# An antibody Fv against toluene monooxygenase

## The starting interface

The starting design was an antibody Fv that rested its loops on the strands and adjoining loops of a bacterial toluene monooxygenase protein. All structures and outcomes here were computed, and none was checked by experiment.

Target sequence: MTAAAEPQLVPLNAIFAEDFVQILVPVMSNNTVAELGEAIAHHVEGRRVPKRDLPKVVFHDGKRLDPSITVAEAGIGPLDHIRVEYSDDSREI

Starting design: VH: EVQLVQSGAEVKKPGSSVKVSCKASGGTDPFYFISWVRQAPGQGLEWMGVILPIFGITNYAQKFQGRVTITADESTSTAYMELSSLRSEDTAVYYCARGPMTKLAIHYWGQGTLVTVSS VL: NFMLTQPHSVSESPGKTVTISCTRSSGGFKIHLAQWYQQRPGSAPTTVIYENSIRRSGVPDRFSGSIDSSSNSASLTISGLKTEDEADYYCQSNDNSKLYLVFGGGTKLTVL

Predicted complex (target, then binder):
Amino acid sequence: MTAAAEPQLVPLNAIFAEDFVQILVPVMSNNTVAELGEAIAHHVEGRRVPKRDLPKVVFHDGKRLDPSITVAEAGIGPLDHIRVEYSDDSREI
Amino acid sequence: EVQLVQSGAEVKKPGSSVKVSCKASGGTDPFYFISWVRQAPGQGLEWMGVILPIFGITNYAQKFQGRVTITADESTSTAYMELSSLRSEDTAVYYCARGPMTKLAIHYWGQGTLVTVSS
Amino acid sequence: NFMLTQPHSVSESPGKTVTISCTRSSGGFKIHLAQWYQQRPGSAPTTVIYENSIRRSGVPDRFSGSIDSSSNSASLTISGLKTEDEADYYCQSNDNSKLYLVFGGGTKLTVL
Repeated sequence: MTAAAEPQLVPLNAIFAEDFVQILVPVMSNNTVAELGEAIAHHVEGRRVPKRDLPKVVFHDGKRLDPSITVAEAGIGPLDHIRVEYSDDSREI
Repeated sequence: EVQLVQSGAEVKKPGSSVKVSCKASGGTDPFYFISWVRQAPGQGLEWMGVILPIFGITNYAQKFQGRVTITADESTSTAYMELSSLRSEDTAVYYCARGPMTKLAIHYWGQGTLVTVSS
Repeated sequence: NFMLTQPHSVSESPGKTVTISCTRSSGGFKIHLAQWYQQRPGSAPTTVIYENSIRRSGVPDRFSGSIDSSSNSASLTISGLKTEDEADYYCQSNDNSKLYLVFGGGTKLTVL
């Protein structure tokens, strides 16, 4: 096993919930997908989208991601498109 | 508050290159973009390209691809635009512009640098 | 790629209201926000409005920005028009997924 690589900043193109504005958000490669979802939501909720105290679900290439893996483990690269939703529909987990 | 100060005017011969600098003062947020925009005499604003300095990521307008190079030196808070193979139609005022990277909106403009290419 | 189209010129009397339009050829201003810049003769541009409707610090509240999704347009509105408002006005928008910016052709505002 190699030592963990140095964390790196990764710029992502993100859309959150019913907001339609794409934003360019930096995250760390060692952030979890759960942390990524919260970071993206933080830019929007309580502003253009009402804040709801619900978990966030993250999509990359149309696929829902496991919240416990890292950005790096998910294969998320610079300028990738990320969609984040509130977890209203638990049956699609 | 950020202020952008550009290098002085230049007179160039066709076929040569020019490198314009843009030094920032103020500003503590490392997540910004620098864009270069030019304006030929009596004409409108024309976008040339952008850099995200902390990432080293650039993109150039198709018209300038292969002739323009945008770089940044974060240690001196200075961005550069180099335009090669100059022609008389490259005579223009060159502006640097800066804003937060999140939505790529320009918040600050440099004073402009006149580059004259005499043929 | 997309284009932004502005009227070449507009004019209006002091104290009146003027609106400068900016039409986007594809995509929309809901997703790809509009910015507005003012350029007085011989000066660098300055930012007046960003993100469709947000005024830059120091810009008078008689300047406002809006969008209209049905016509795919953005508008800069200047009420209580003053002679100092005489300038060129540029709209601008982007596609941050491709890191590029597009400017409209500019509109000369004359205050008669």

Binder residues carry H: or L: for the heavy or light chain, and target residues have no prefix. Numbering is sequential along each chain, rather than by an antibody scheme.

H:F31, H:I54 and H:F55 covered a nonpolar patch formed by L9, V10, P11 and P26. In CDR-H3, H:M101 lay against L24 and P26, while H:T102 touched I23 and shared a backbone hydrogen bond with L24. H:K103 rested on V21 and I23, near R48. From the light chain, L:I31 met F20, L:L33 met V21, and L:N96 hydrogen-bonded to the Q22 backbone.

Each variant was made from the best design so far, the incumbent, and compared with it.

## CDR-H3 beside I23

H:T102L in the binder weakened predicted binding to the target. Threonine had fitted against I23, but the leucine variant could not be placed reliably. Leucine branches farther from the backbone and may have suited the space poorly, although no dependable contacts supported that inference.

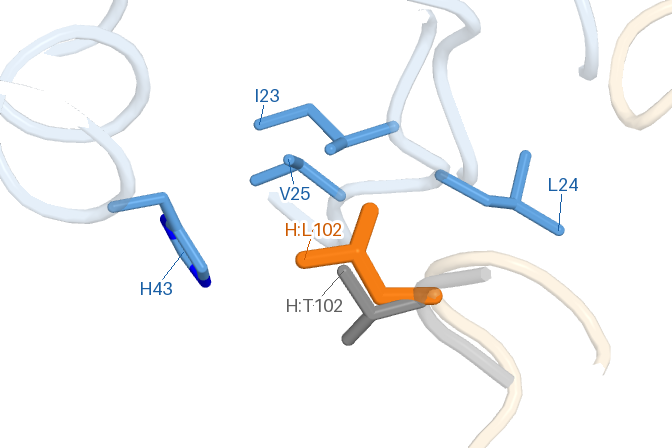
H:T102L laid onto the earlier pose, with the old side chain gray, the new one orange, and target I23, L24, V25 and H43 blue. These views use one predicted model apiece and draw its polar contacts as dashes; a bond that most other predictions lack is treated as absent in the text.

H:T102E made the Fv bind far better in the prediction, and this variant became the incumbent. Glutamate kept the I23 contact and the L24 backbone bond while adding a hydrogen bond to H43. Elsewhere, H:I57 settled against P11. The longer side chain plausibly helped by reaching a histidine that threonine had left unengaged.

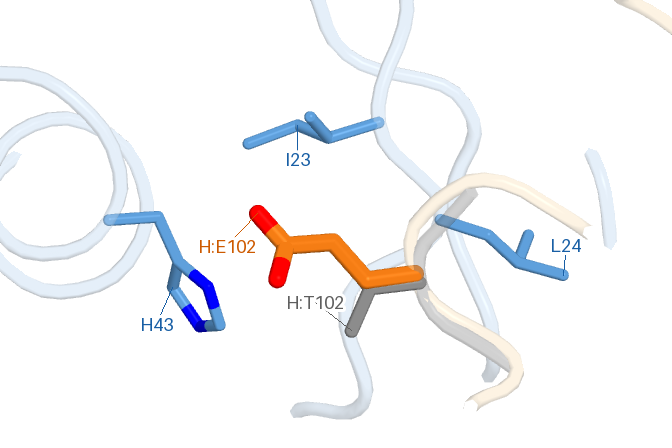
H:T102E beside target I23, L24 and H43.

## The light-chain edge and the nonpolar patch

With L:I31E/L:L99T in place, the binder was predicted to underperform the incumbent. Isoleucine had leaned on F20, whereas glutamate only grazed F20, V21 and Q22. Threonine lost the contact that leucine had made with L79. Both mutations traded nonpolar packing for polar groups, so either could have been responsible.

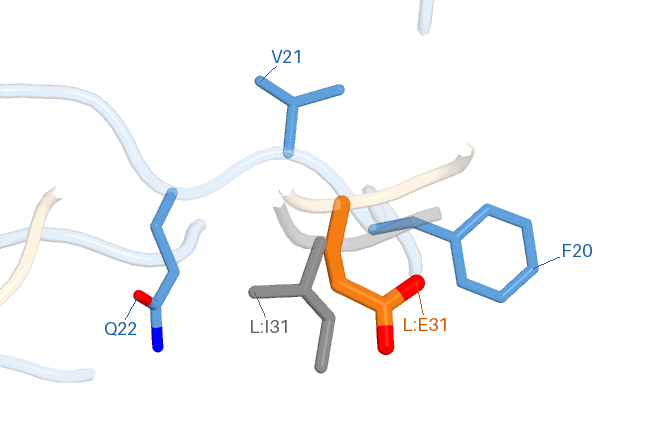
L:I31E beside target F20, V21 and Q22.

H:F55Y/L:S97T rendered the binder far less potent in the model. H:F55 had covered L9, V10, P11 and P26, and L:S97 had touched H81, but the variant had no trustworthy pose. Each mutation added only a small group, and this pairing could not separate their effects.

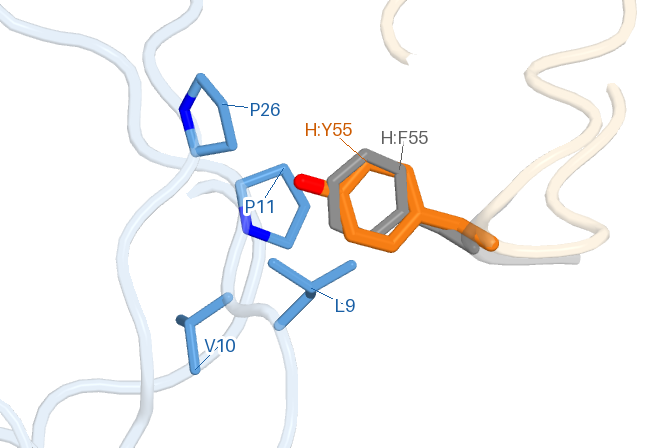
H:F55Y beside target L9, V10, P11 and P26.

## CDR-H3 near R48 and the tip of CDR-H2

H:K103W weakened computed binding. Lysine had touched I23 while holding its positive charge near R48. Tryptophan removed that charge and contacted V21, I23 and R47; H:E102 also gained packing against H43, and L:S97 a backbone hydrogen bond to N13. These added contacts did not explain the loss, though the bulky ring may have been hard to accommodate.

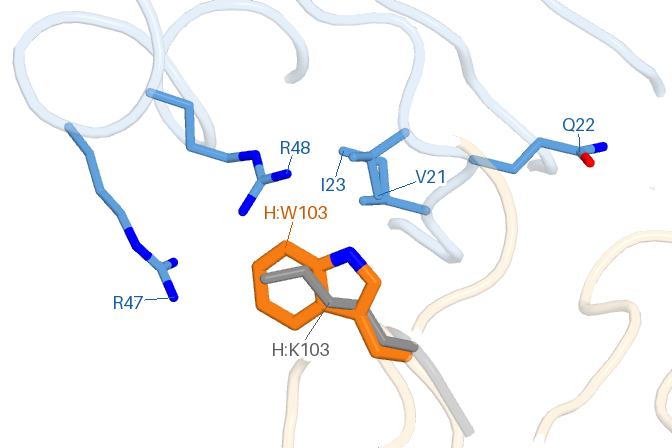
H:K103W among target V21, Q22, I23, R47 and R48.

H:F55R made the modelled Fv bind far worse. The phenyl ring had lain across L9, V10, P11 and P26, and with arginine no reliable arrangement emerged. Burying a charged group costs it its surrounding water, and this nonpolar patch probably offered nothing in return.

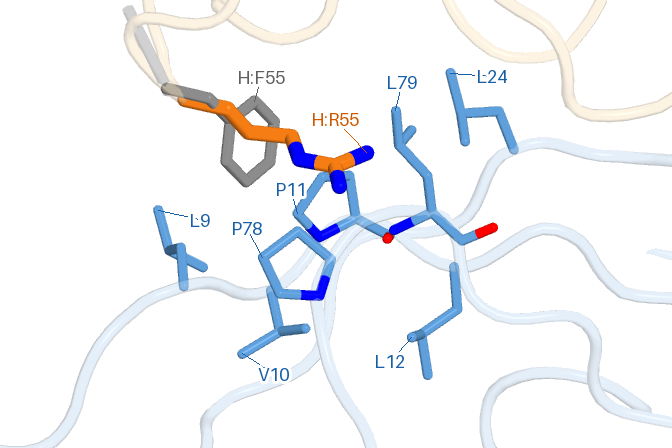
H:F55R laid onto the earlier pose, near target L9, V10, P11, L24 and L79.

Carrying H:F55I/H:I57L, the binder fell far below the incumbent in predicted binding. The original residues had both touched P11, but the variant's placement was uncertain. Since both replacements were hydrophobic, the result suggested that side-chain shape mattered in this loop as well.

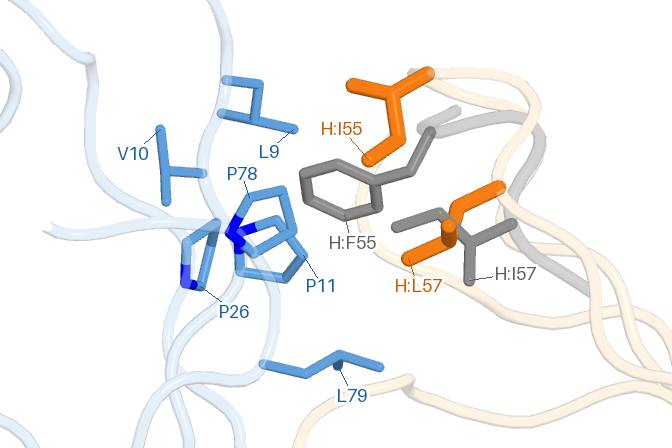
H:F55I/H:I57L near target L9, V10, P11, P26, P78 and L79.

H:F55Y alone left the binder far less potent by prediction. Phenylalanine's seat on the patch again gave way to an unreliable pose, showing that the earlier pair had not needed L:S97T to lose so much ground. Tyrosine's hydroxyl may have lacked room or a hydrogen-bonding partner.

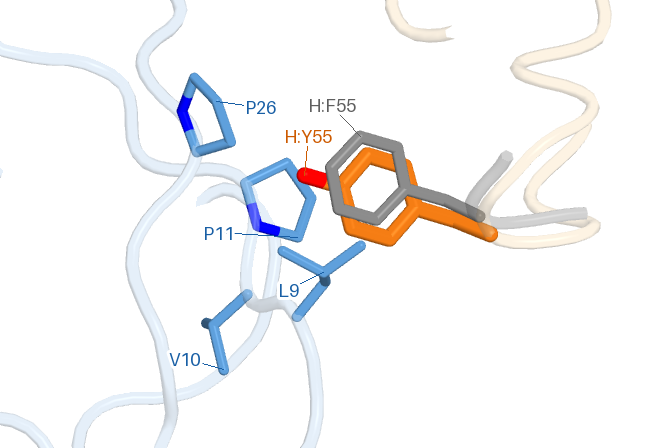
The single mutation H:F55Y beside target L9, V10, P11 and P26.

## Both chains around F20 to I23

H:K103V/L:K30R strengthened predicted binding, and both mutations were carried forward. Valine only brushed V21, Q22 and I23, but it removed the positive charge beside R48, which now formed a salt bridge with L:E51. L:R30 lay against F20, which the lysine it replaced had scarcely reached, while H:I57 lost its packing on P11. Charge relief, the F20 contact or both could have accounted for the gain.

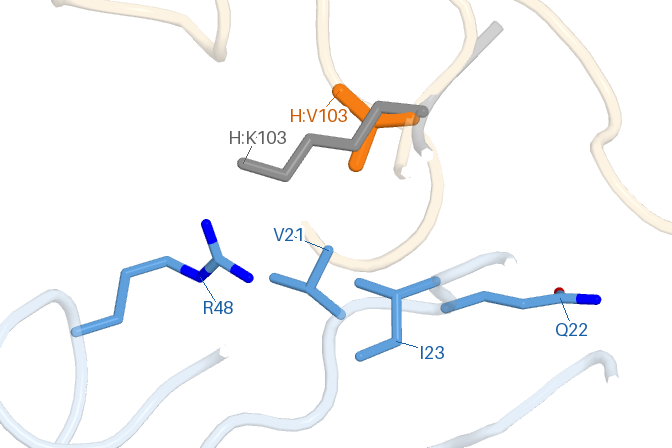
H:K103V beside target V21, Q22, I23 and R48.

H:F31R/L:S97H made the Fv bind far worse in the model. Arginine retained phenylalanine's contact with P26 but lost L9. Histidine rested on Q22, and the backbone hydrogen bond from L:S97 to N13 disappeared, as did one between the backbones of L:I31 and Q22. With losses on both chains, neither mutation could be blamed alone.

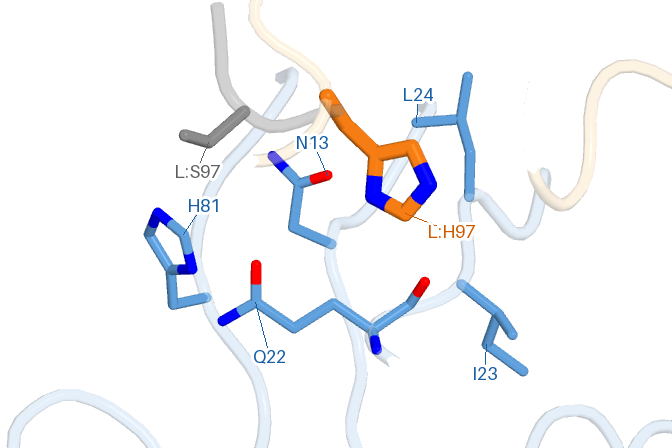
L:S97H among target N13, Q22, I23, L24 and H81.

With H:V103M/L:H32N in place, the binder was predicted to outperform the incumbent and replaced it. Methionine settled onto V21 and I23, which valine had only skimmed, and H:M101 gained V25. Asparagine gave up most of histidine's contact with Q22, and the L:E51 salt bridge to R48 was lost. A flexible, uncharged side chain plausibly filled the space over V21 and I23 better, although its contribution was not isolated.

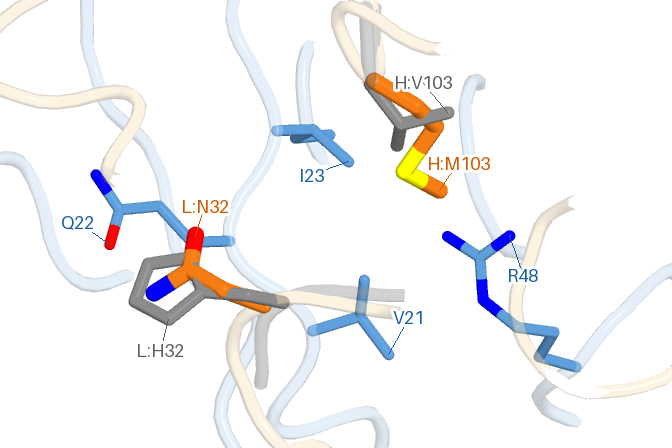
H:V103M/L:H32N near target V21, Q22, I23 and R48.

## The central strands

H:E102A/L:L99F rendered the binder far less potent in the prediction. Alanine preserved the backbone bond to L24 but reached neither I23 nor H43, and phenylalanine met L24 where leucine had met L79. L:N96 and L:K98 gained hydrogen bonds to Q22, while L:I31 lost its own and H:F55 lost V10. Shortening glutamate was a likely cost, but the larger light-chain residue may also have shifted the fit.

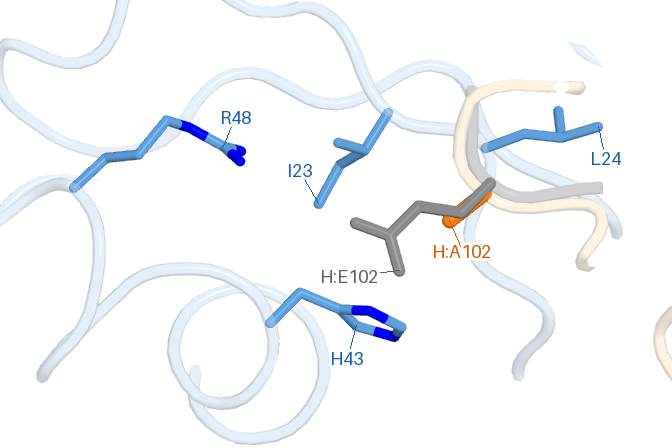
H:E102A beside target I23, L24, H43 and R48.

H:F55S/H:M101Q sharply weakened computed binding. Serine kept only a faint touch on L9 from phenylalanine's broad footprint. Methionine had spanned P11, L24, V25 and P26, whereas glutamine held only L24. Together, the polar replacements appeared to strip away much of the interface's hydrophobic center.

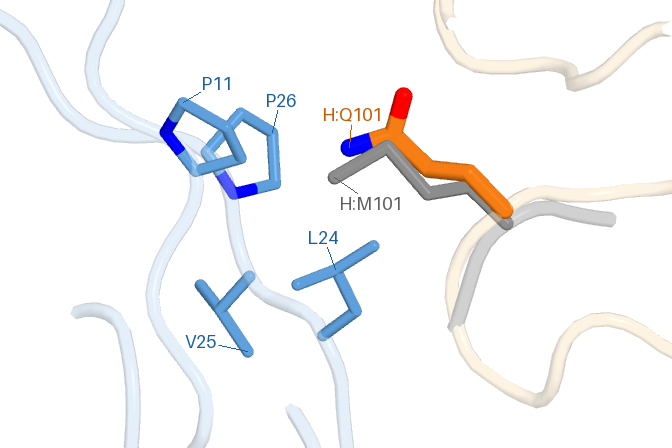
H:M101Q beside target P11, L24, V25 and P26.

H:F55G/H:I57G made the modelled Fv bind far worse, and no dependable pose remained. Glycine removed both the ring covering the patch and an isoleucine that had only grazed P11 and L79. Loss of the ring was the likelier cause, given the earlier single mutations, but the glycines could also have loosened the loop.

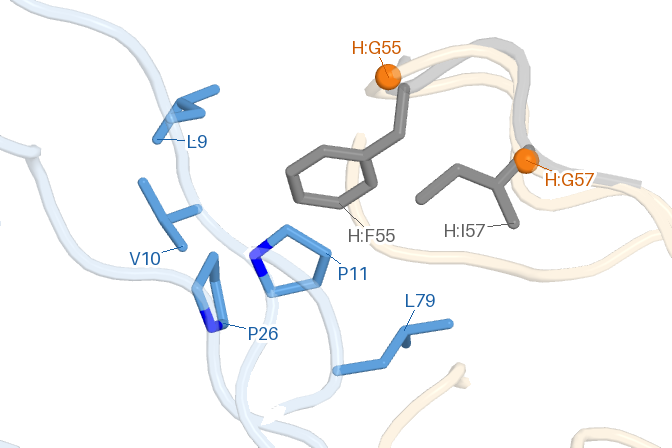
H:F55G/H:I57G laid onto the earlier pose, near target L9, V10, P11, P26 and L79.

With H:E102V, the binder roughly matched the incumbent in predicted binding, and glutamate was retained. Valine kept I23 and the L24 backbone bond, and packed against H43 instead of hydrogen-bonding to it. H:L104 gained L24, L:N96 and L:K98 gained hydrogen bonds to Q22, and H:M103 lost I23. The H43 hydrogen bond thus seemed replaceable when other contacts compensated.

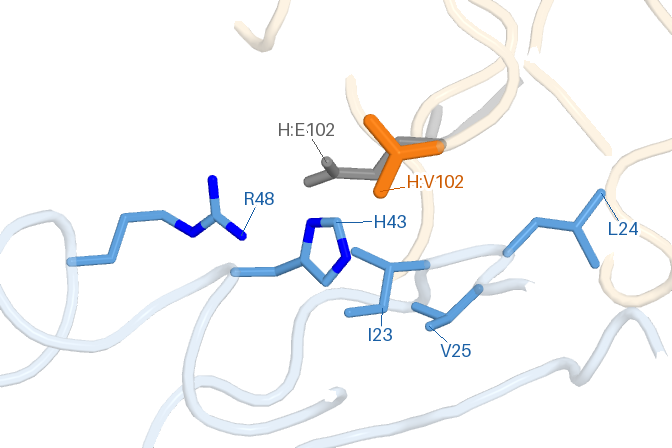
H:E102V beside target I23, L24, V25, H43 and R48.

## CDR-H1 and the light-chain rim

H:F31Y/L:E51P left the binder less potent by prediction. Tyrosine touched L9 and P26 as phenylalanine had. Proline lost glutamate's marginal contact with R48, and the H:E102 hydrogen bond to H43 disappeared. Proline may have distorted CDR-L2, or the negative charge near R48 may have been useful, but the contacts did not settle the cause.

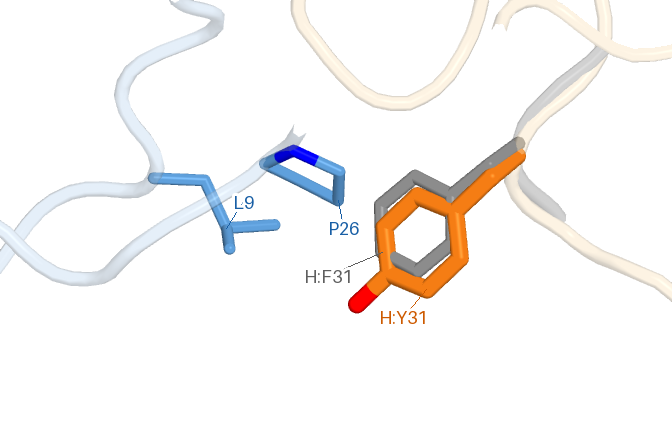
H:F31Y beside target L9 and P26.

L:N32L left computed binding about as it was and was not adopted. Asparagine had hardly reached Q22, and leucine made no lasting target contact. The hydrogen bonds from H:E102 to H43 and from L:I31 to Q22 also vanished, suggesting that neither was indispensable.

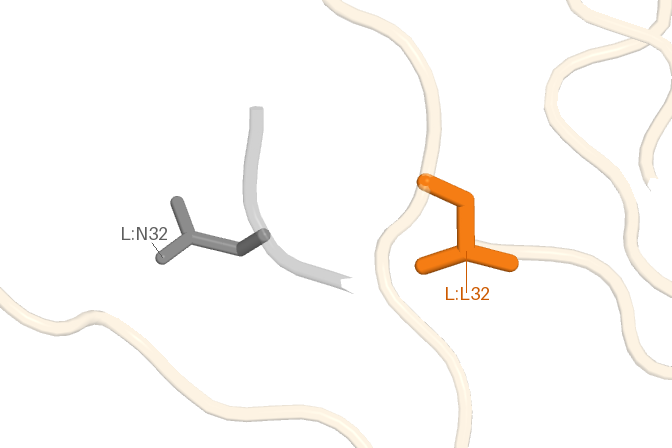
L:N32L with the old binder laid onto the new pose and no target residue near enough to draw.

H:F31I made the Fv bind much the same in the model, so the incumbent stayed. Isoleucine only skimmed L9 and P26, where phenylalanine had packed, and H:I54 drew away from L9. Close aromatic packing apparently mattered less here than at H:F55.

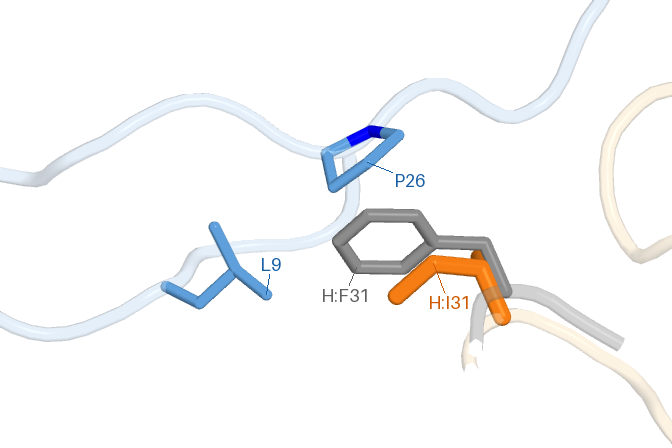
H:F31I beside target L9 and P26.

## The whole interface

The best design was the incumbent established by H:V103M/L:H32N. It differed from the start by H:T102E/H:K103M/L:K30R/L:H32N, had a confidently modelled interface, and was predicted to bind far better.

Final design: VH: EVQLVQSGAEVKKPGSSVKVSCKASGGTDPFYFISWVRQAPGQGLEWMGVILPIFGITNYAQKFQGRVTITADESTSTAYMELSSLRSEDTAVYYCARGPMEMLAIHYWGQGTLVTVSS VL: NFMLTQPHSVSESPGKTVTISCTRSSGGFRINLAQWYQQRPGSAPTTVIYENSIRRSGVPDRFSGSIDSSSNSASLTISGLKTEDEADYYCQSNDNSKLYLVFGGGTKLTVL

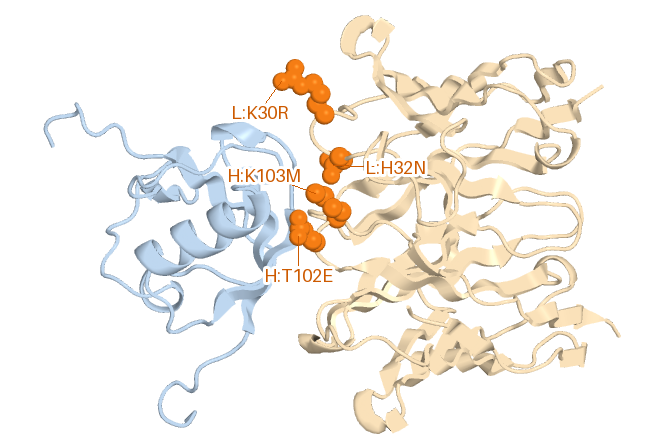
The final complex, with the target pale blue, the binder pale orange, and side chains that differ from the start as orange spheres.

The predictions favored a hydrophobic center, with H:F55 over L9, V10, P11 and P26, and H:M101 over P11 and L24 through P26. Every variant that replaced H:F55 fared far worse, even with tyrosine alone. The case for H:M101 rested mainly on its contacts, since it was never changed by itself. Nearby, H:F31 tolerated isoleucine.

At H:102, the favored side chains engaged both I23 and H43 while the backbone bonded to L24. Glutamate and valine served about equally, whereas leucine, and alanine in a paired mutation, were disfavored. At H:103, the best design placed uncharged, flexible methionine over V21 and I23, avoiding both a positive charge beside R48 and the bulk of tryptophan.

On the light chain, the preferred designs kept L:I31, L:L33 and L:N96 along the loop from F20 to Q22, and L:L99 against L79, while L:32 accepted asparagine or leucine. Overall, the predictions favored well-fitted nonpolar side chains around backbone hydrogen bonds, and argued against putting charged or polar groups on the target's nonpolar patch.